Shaping a minibinder against a DUF2247 protein

The target is a DUF2247 domain-containing protein from [Clostridium] leptum, possibly just one domain of it.

Target sequence: MNNKLYSIKKLGFSIDWTLIEIGLYGKAFIKPQITKSEVIQYCYTLLEHKTTYEKTVVELICEKDNDANFKKLVSKLISYDKTVDIDICLRKWRAFILWNLLSHLTSDYMQNLLEINEFWAEMGFPENVDHIYPSSKNISIYFTSVNCNRIIKKNTHWLHNEIAQIMKLQ

The site combines a helical stretch, roughly Y109 to A121, with loop residues around it, including D108, F125, E127 and F143. The binder has 67 residues, with two helices that meet this surface.

Starting binder: MERFFDDEGLSPEEILEAAEELYQEMVEALRRNLGNNPNWSEAYQRRLKRRLRRVFASMFLDVIRRR

Predicted complex (target, then binder):
């Protein structure tokens, strides 16, 4: 995967500077996902067309080696944007991370199940998701190839619905 | 609701015991399935158990946090 901002855009998610700030520095349950180089590459694509706040975008490109100024400029770009719902931005990154995880699963069902459960643990074990956690009720059959296929299908279904909901709300 | 195991009326120590029991059941289930797959070396098995233990530690903490 070359630039995660392009991949997240391919899911249908609009990109705003709040989303980029979260991707750079992390927030809540989302760890940093992107680099300054990826943001600068995105900046060049913005400059291919007339863009708002073009001067600040150019300044950002020039400050790659100054972390404090880079962060300050990202904050400045956020202040120019319309107000966005931070929860939607966090949901975009969560959906992207799960999409990327599900896109790179292998034939090793034990590894797959562990990676999916590690993801949901990092997300705080949310309720009202289609994913099924290991529990006292299912442990005897949980780590099987058949159950792995079921769990992958449930996570895929949840993800498709989550993307659709985010698209409506963004 | 019952997320990972029945924690109703349990002390923190009893919750820890229940989480440990679930982990040991998972390890036993893993052992039975891994024994049937020659591609899963002993080093691989140790790595899986270590990762699995961290997931279950997170489950215990989640149960405590939500009480």
């Amino acid at each position: 995967m070359n630039n995660k901002l392009y991949s997240i855009k391919k899911l249908g998610f609009s990109i705003d500077w709040t989303l980029i700030e979260i991707g750079l520095y992390g927030k809540a349950f989302i760890k940093p996902q992107i680099t300054k180089s990826e943001v600068i590459q995105y900046c060049y694509t913005l400059l291919e067309h007339k863009t708002t706040y073009e001067k600040t975008v150019v300044e950002l490109i020039c400050e790659k080696d100054n972390d404090a100024n880079f962060k300050k400029l990202v904050s400045k770009l956020i202040s120019y944007d319309k107000t966005v719902d931070i929860d939607i931005c966090l949901r975009k990154w969560r959906a992207f991370i799960l999409w990327n995880l599900l896109s790179h699963l292998t034939s090793d069902y034990m590894q797959n199940l562990l990676e999916i459960n590690e993801f949901w643990a990092e997300m705080g074990f949310p309720e009202n998701v289609d994913h099924i956690y290991p529990s006292s009720k299912n442990i005897s059959i949980y780590f099987t190839s058949v159950n792995c296929n079921r769990i992958i299908k449930k996570n895929t279904h949840w993800l498709h619905n989550e993307i659709a909901q985010i698209m409506k709300l963004q | 609701m019952e997320r990972f195991f029945d924690d109703e009326g349990l002390s923190p120590e009893e919750i820890l015991e229940a989480a440990e029991e679930l982990y040991q059941e998972m390890v036993e289930a893993l052992r039975r399935n891994l024994g049937n797959n020659p591609n899963w070396s002993e080093a691989y098995q140790r790595r899986l158990k270590r990762r699995l233990r961290r997931v279950f530690a997170s489950m215990f903490l989640d149960v405590i946090r939500r009480r």

All structures and outcomes here come from computation, and none from experiment. Each step makes one or more swaps in the parent, the best design so far. Swaps are always in the binder, and residues numbered above 100 always belong to the target.

Step 1. Problem: What does Y44K do in the binder's second helix? Solution: The variant is predicted to bind more weakly. Y44 hydrogen bonds to target D108, and lysine makes a salt bridge there instead. However, binder W40 loses its own hydrogen bond to D108, and L48 shifts from target M110 to Q111. The charge pair may not repay that disturbance, and the parent stays.

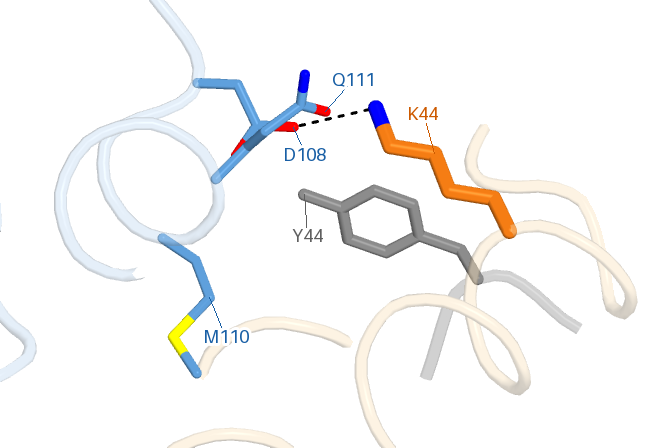
Y44K near target D108, M110 and Q111, with the old side chain gray, the new one orange and target residues blue. Here and below, any dashes link polar atoms that lie close in one sampled model; only those that persist from model to model count as bonds in the text.

Step 2. Problem: How does N37S+D62V fare, with one swap in the loop between the helices and one in the second helix? Solution: Predicted binding is weaker, so neither is kept. Position 37 has no stable contact in either form, and valine rests against target F125 as aspartate does. Elsewhere, binder R3 lets go of F125 and W40 loses its hydrogen bond to D108, so the cost may be indirect.

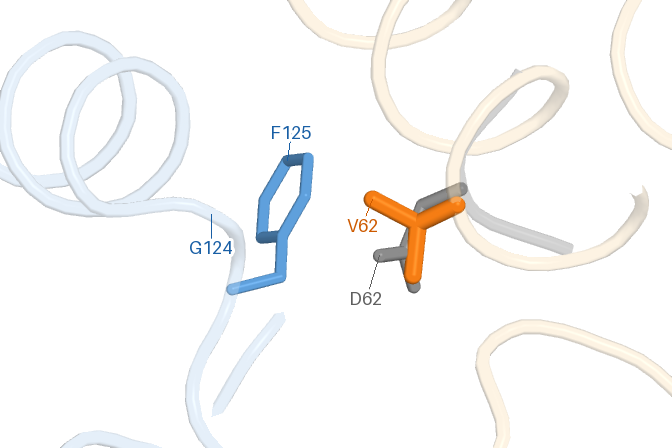
D62V beside target G124 and F125.

Step 3. Problem: What follows from M1K+R3E+E25D+L48I, spread over the N-terminal loop and both helices? Solution: This design is predicted to bind far more weakly, and cannot be placed reliably on the target. In the parent, R3 forms a salt bridge with target E127, so glutamate could bring repulsion. But M1, E25 and L48 also touch the target, and the blame cannot be assigned.

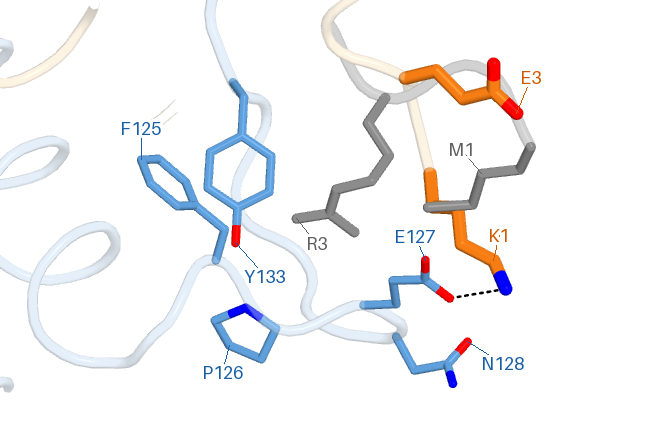
R3E and M1K with target F125, P126, E127 and Y133.

Step 4. Problem: What happens with F4L alone, in the N-terminal loop? Solution: The model predicts much weaker binding and finds no dependable arrangement. F4 lies against target F125 and Y133 while its backbone hydrogen bonds to that of S136. Leucine is also hydrophobic, but it is smaller and lacks the flat ring that these aromatic neighbours probably favor.

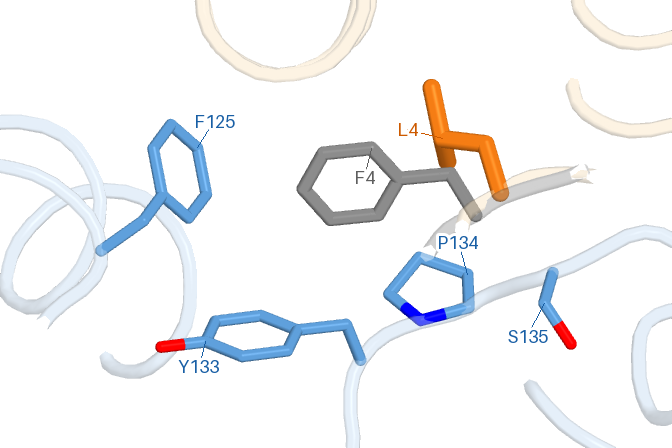
F4L among target F125, Y133, P134 and S135.

Step 5. Problem: What is the effect of R66Q, at the end of the second helix? Solution: Binding is predicted to be far weaker, with the binder's position now uncertain. R66 hydrogen bonds to the backbone of target G124 and F125 and forms a salt bridge with E127. Glutamine can donate hydrogen bonds, but likely lacks the reach and charge to do both jobs.

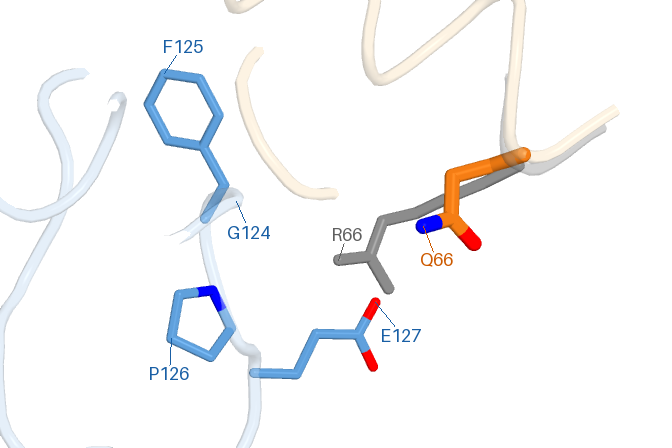
R66Q with target G124, F125, P126 and E127.

Step 6. Problem: How does the first helix respond to E25D+A29V? Solution: The pair is predicted to bind more tightly and becomes the parent. The shorter D25 still leans on target I139. A29 only grazes I139, V29 has no consistent partner, and binder M26 loses touch with P134. These contacts do not explain the gain.

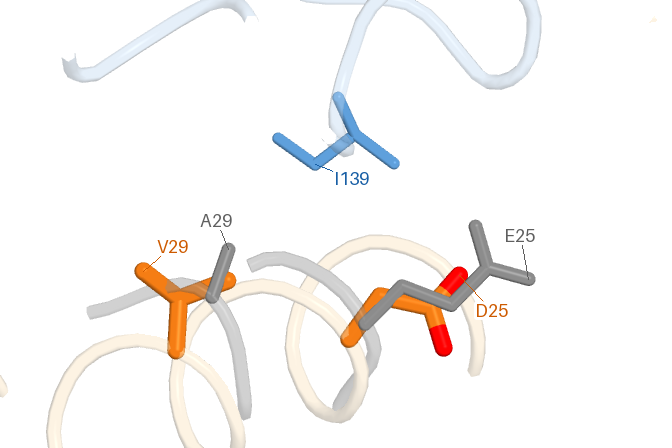
E25D and A29V near target I139.

Step 7. Problem: What about Y44K+F56Y, both in the second helix? Solution: Predicted binding weakens sharply, and both swaps are dropped. Lysine again trades a hydrogen bond to target D108 for a salt bridge, and binder L48 again leaves M110. Neither residue at 56 makes a steady contact. The loss is larger than in step 1, but the parent also differs, so F56Y is not necessarily the reason.

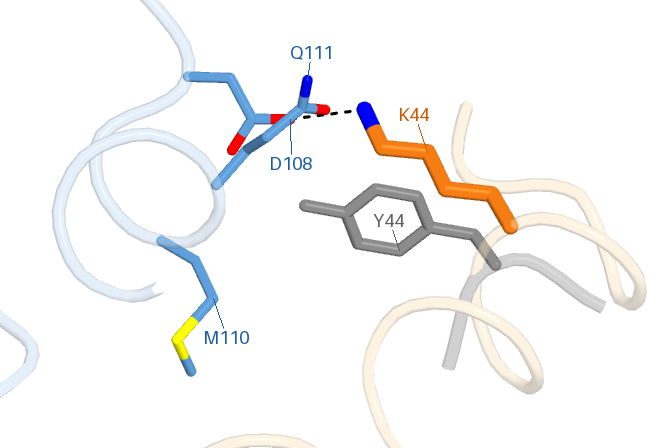
Y44K alongside target D108, M110 and Q111.

Step 8. Problem: Where does E2N+D6N+L34F+L52Y lead, changing the N-terminal loop and both helices? Solution: It is predicted to bind more tightly, and all four swaps carry forward. Y52 keeps leucine's contacts with target L114 and F143, reaches M110, and adds hydrogen bonds to the backbone of M110 and L114. N2 gives up a salt bridge with K137, while positions 6 and 34 make no lasting contact before or after. Tyrosine's ring and hydroxyl offer a plausible explanation, though this swap is not isolated.

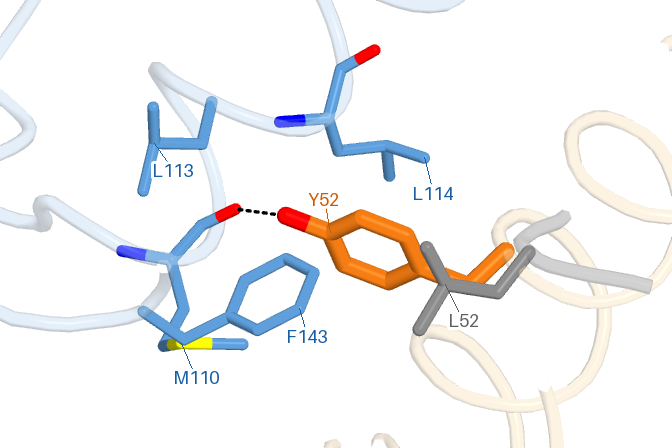
L52Y among target M110, L113, L114 and F143.

Step 9. Problem: What comes of R3A in the N-terminal loop? Solution: Predicted binding is essentially unchanged, and the parent stays. R3 hydrogen bonds to the backbone of target F125 and P126 and lies against F125, E127 and Y133. Alanine merely brushes Y133, P134 and S135. A side chain with many contacts can apparently contribute little overall.

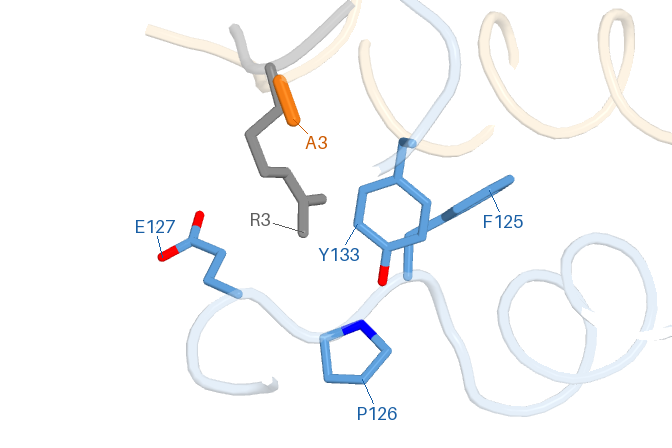
R3A with target F125, P126, E127 and Y133.

Step 10. Problem: How does the second helix take F56M+D62I? Solution: The variant is predicted to bind much more weakly, and no trustworthy complex emerges. In this parent, F56 touches target P134 and I139, and D62 sits against F125. Losing the ring could matter, as could placing a branched hydrophobic residue at 62, but the two effects cannot be separated.

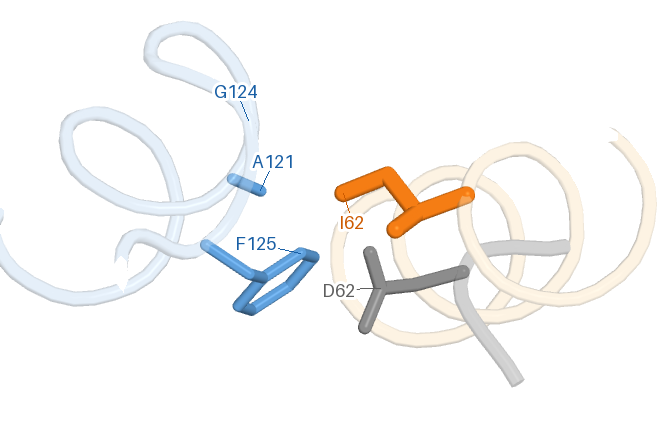
D62I near target A121, G124 and F125.

Step 11. Problem: What does L48E+Y52Q do to neighbouring turns of the second helix? Solution: Far weaker binding is predicted, with no reliable placement. L48 and Y52 both cover target M110 and L114, and Y52 also reaches F143. An acid and an amide are probably poor partners for this hydrophobic patch.

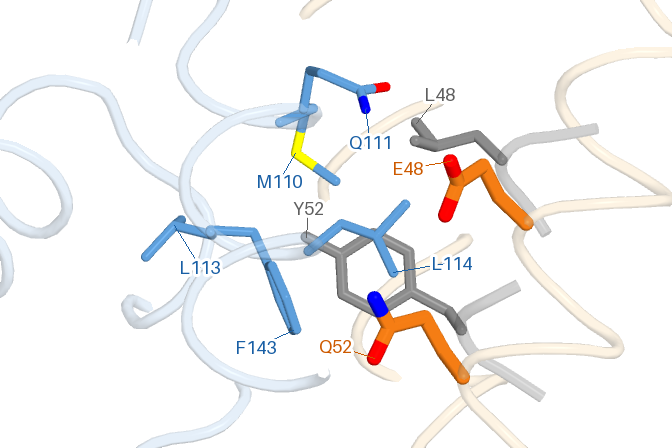
Y52Q and L48E, laid onto the parent's pose, with target M110, Q111, L114 and F143.

Step 12. Problem: And Y52V+S58L, in the same helix? Solution: This pair is predicted to bind far more weakly. Valine only skims target L114, giving up tyrosine's hydrogen bonds and its contacts with M110 and F143. Binder V29 and N33 also lose hold of F143. L58 keeps serine's contact with F125 and adds A121, which seemingly cannot make up for the space left at 52.

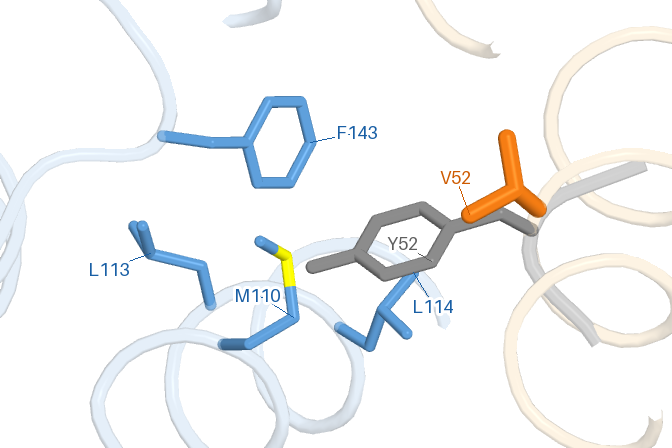
Y52V with target M110, L113, L114 and F143.

Step 13. Problem: What results from L30A in the first helix? Solution: The design is predicted to bind more tightly and takes over as parent. Alanine still touches target M110, as leucine does, and a few packing contacts elsewhere disappear. The smaller residue may ease crowding around M110, though the contacts alone do not account for the improvement.

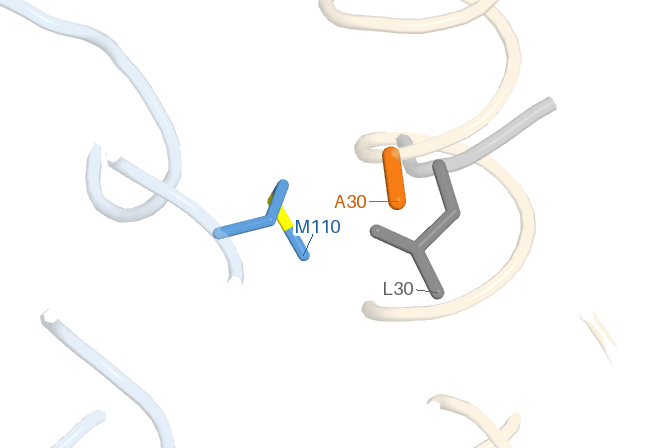
L30A next to target M110.

Step 14. Problem: How does Y44K+L48M+V55I+D62V play out along the second helix? Solution: Predicted binding falls steeply. K44 again forms a salt bridge with target D108, and position 48 moves from M110 to Q111 and L114. I55 adds F125 to valine's contacts with N117 and E118. V62 stays against F125, but binder R65 loses its hydrogen bond to the G124 backbone. Y44K is already unfavorable alone, so it is one suspect, and none of the four is kept.

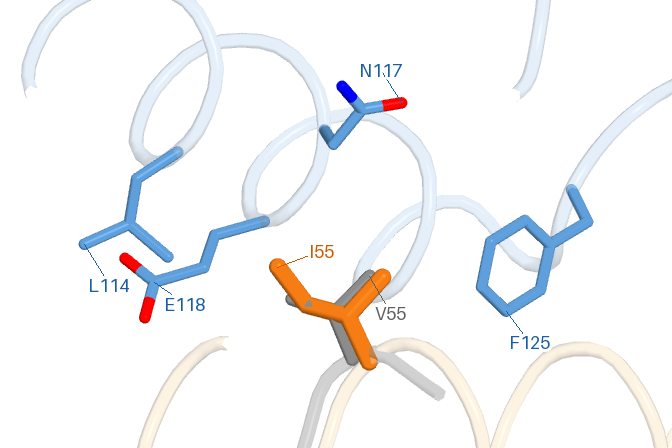
V55I with target L114, N117, E118 and F125.

Step 15. Problem: What does D62N do by itself, late in the second helix? Solution: It is predicted to bind much more weakly, and the binder's placement becomes doubtful. D62's contact with target F125 does not explain this, since asparagine is nearly the same shape. Aspartate's charge might help position binder R65 and R66, but that is conjecture.

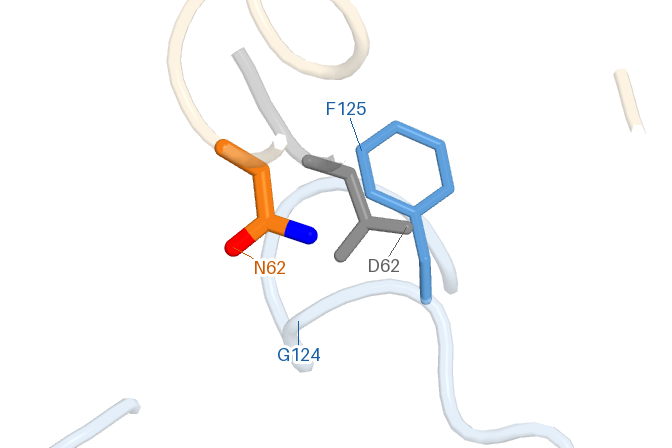
D62N beside target G124 and F125.

Step 16. Problem: What happens with D25F+R54Y+D62E+R65D, across both helices? Solution: The prediction is far weaker binding, without a credible docked structure. In the parent, D25 contacts target I139, R54 lightly touches E118, D62 meets F125, and R65 hydrogen bonds to the G124 backbone. An aspartate side chain at 65 cannot ordinarily donate that bond. Glutamate preserves the charge at 62, but the other swaps obscure whether that is enough.

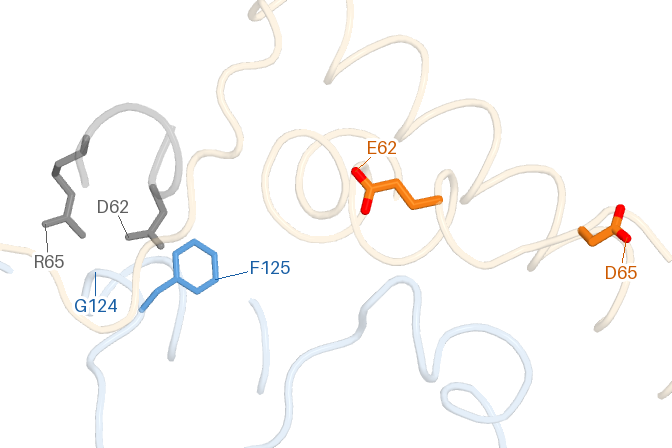
D62E and R65D, laid onto the parent's pose, near target G124 and F125.

Step 17. Problem: How does Y52W+V55L fare in the middle of the second helix? Solution: Binding is predicted to weaken greatly. Tryptophan keeps target M110, L114 and F143 and adds L113 and N117, but loses tyrosine's backbone hydrogen bonds. L55 retains N117 and loses E118, while binder A30 parts from M110. Extra bulk appears not to replace a well-placed hydroxyl, although V55L may share the cost.

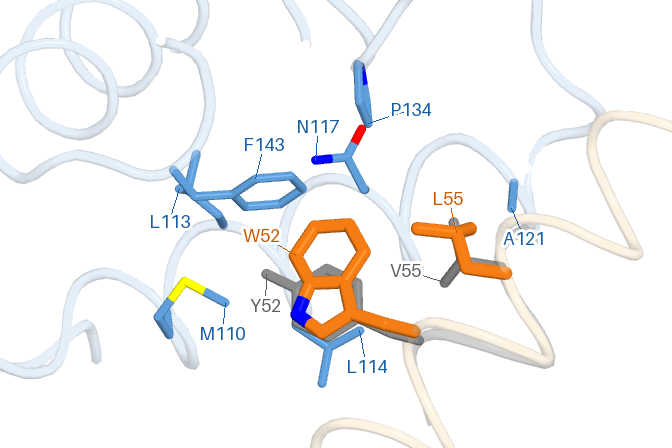
Y52W and V55L with target M110, L113, L114, N117 and F143.

Step 18. Problem: What does F4M+L48H+D62V+R65H do to the N-terminal loop and second helix? Solution: It is predicted to bind far more weakly, so the parent stays. M4 loses the contacts with target F125, Y133 and S136, H48 leaves M110, and H65 drops the hydrogen bond to G124. V62 still meets F125, but binder R3 comes away from it. Several anchors go together, so no single cause stands out.

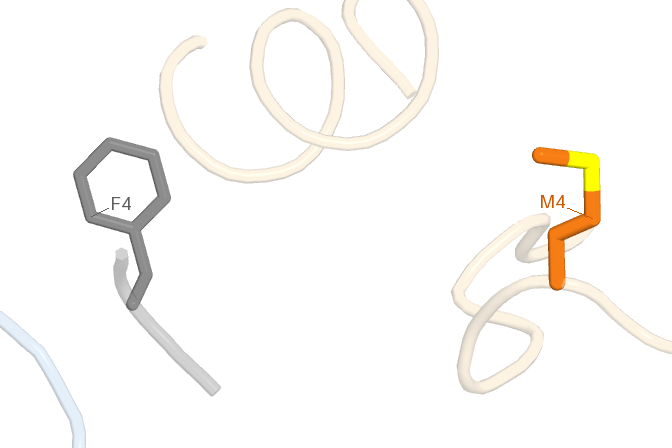
F4M, with the old binder laid onto the new pose and no target residue close enough to draw.

The best design comes from step 13 and carries E2N+D6N+E25D+A29V+L30A+L34F+L52Y. It is predicted to bind far more tightly than the start, with a confidently modelled interface. In that model, V29 rests against target S140 and F143, and F34 against D108, Y109 and M110.

Final binder: MNRFFNDEGLSPEEILEAAEELYQDMVEVARRNFGNNPNWSEAYQRRLKRRYRRVFASMFLDVIRRR

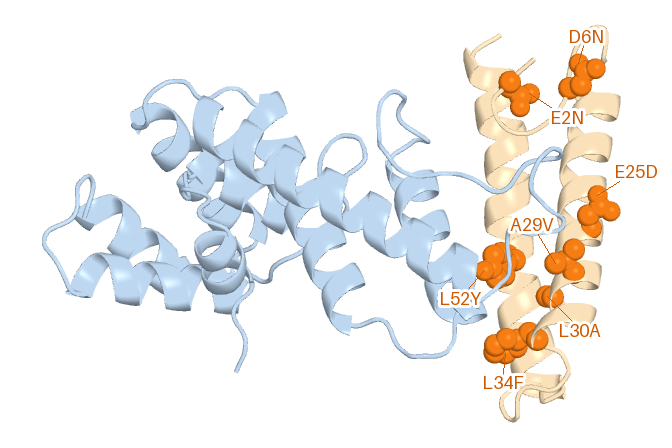
The final complex, with the target pale blue, the binder pale orange and side chains that differ from the start as orange spheres.

So what does this target want? At its hydrophobic patch of M110, L114 and F143, the predictions favor tyrosine at binder position 52, which both packs and hydrogen bonds to the backbone. Around it they favor a small alanine at 30, leucine at 48 and valine at 55, with tyrosine at 44 facing target D108. Around target F125, they favor an aromatic ring at 4, aspartate at 62 and arginine at 66, whose long, charged side chain reaches both the backbone and E127. Binder R3, by contrast, can become alanine with little predicted effect.

The predictions argue most directly against lysine at 44, leucine at 4, asparagine at 62 and glutamine at 66, each tested alone. Polar residues at 48, replacements for Y52 and loss of R65 also look unfavorable, though that evidence comes only from combined swaps.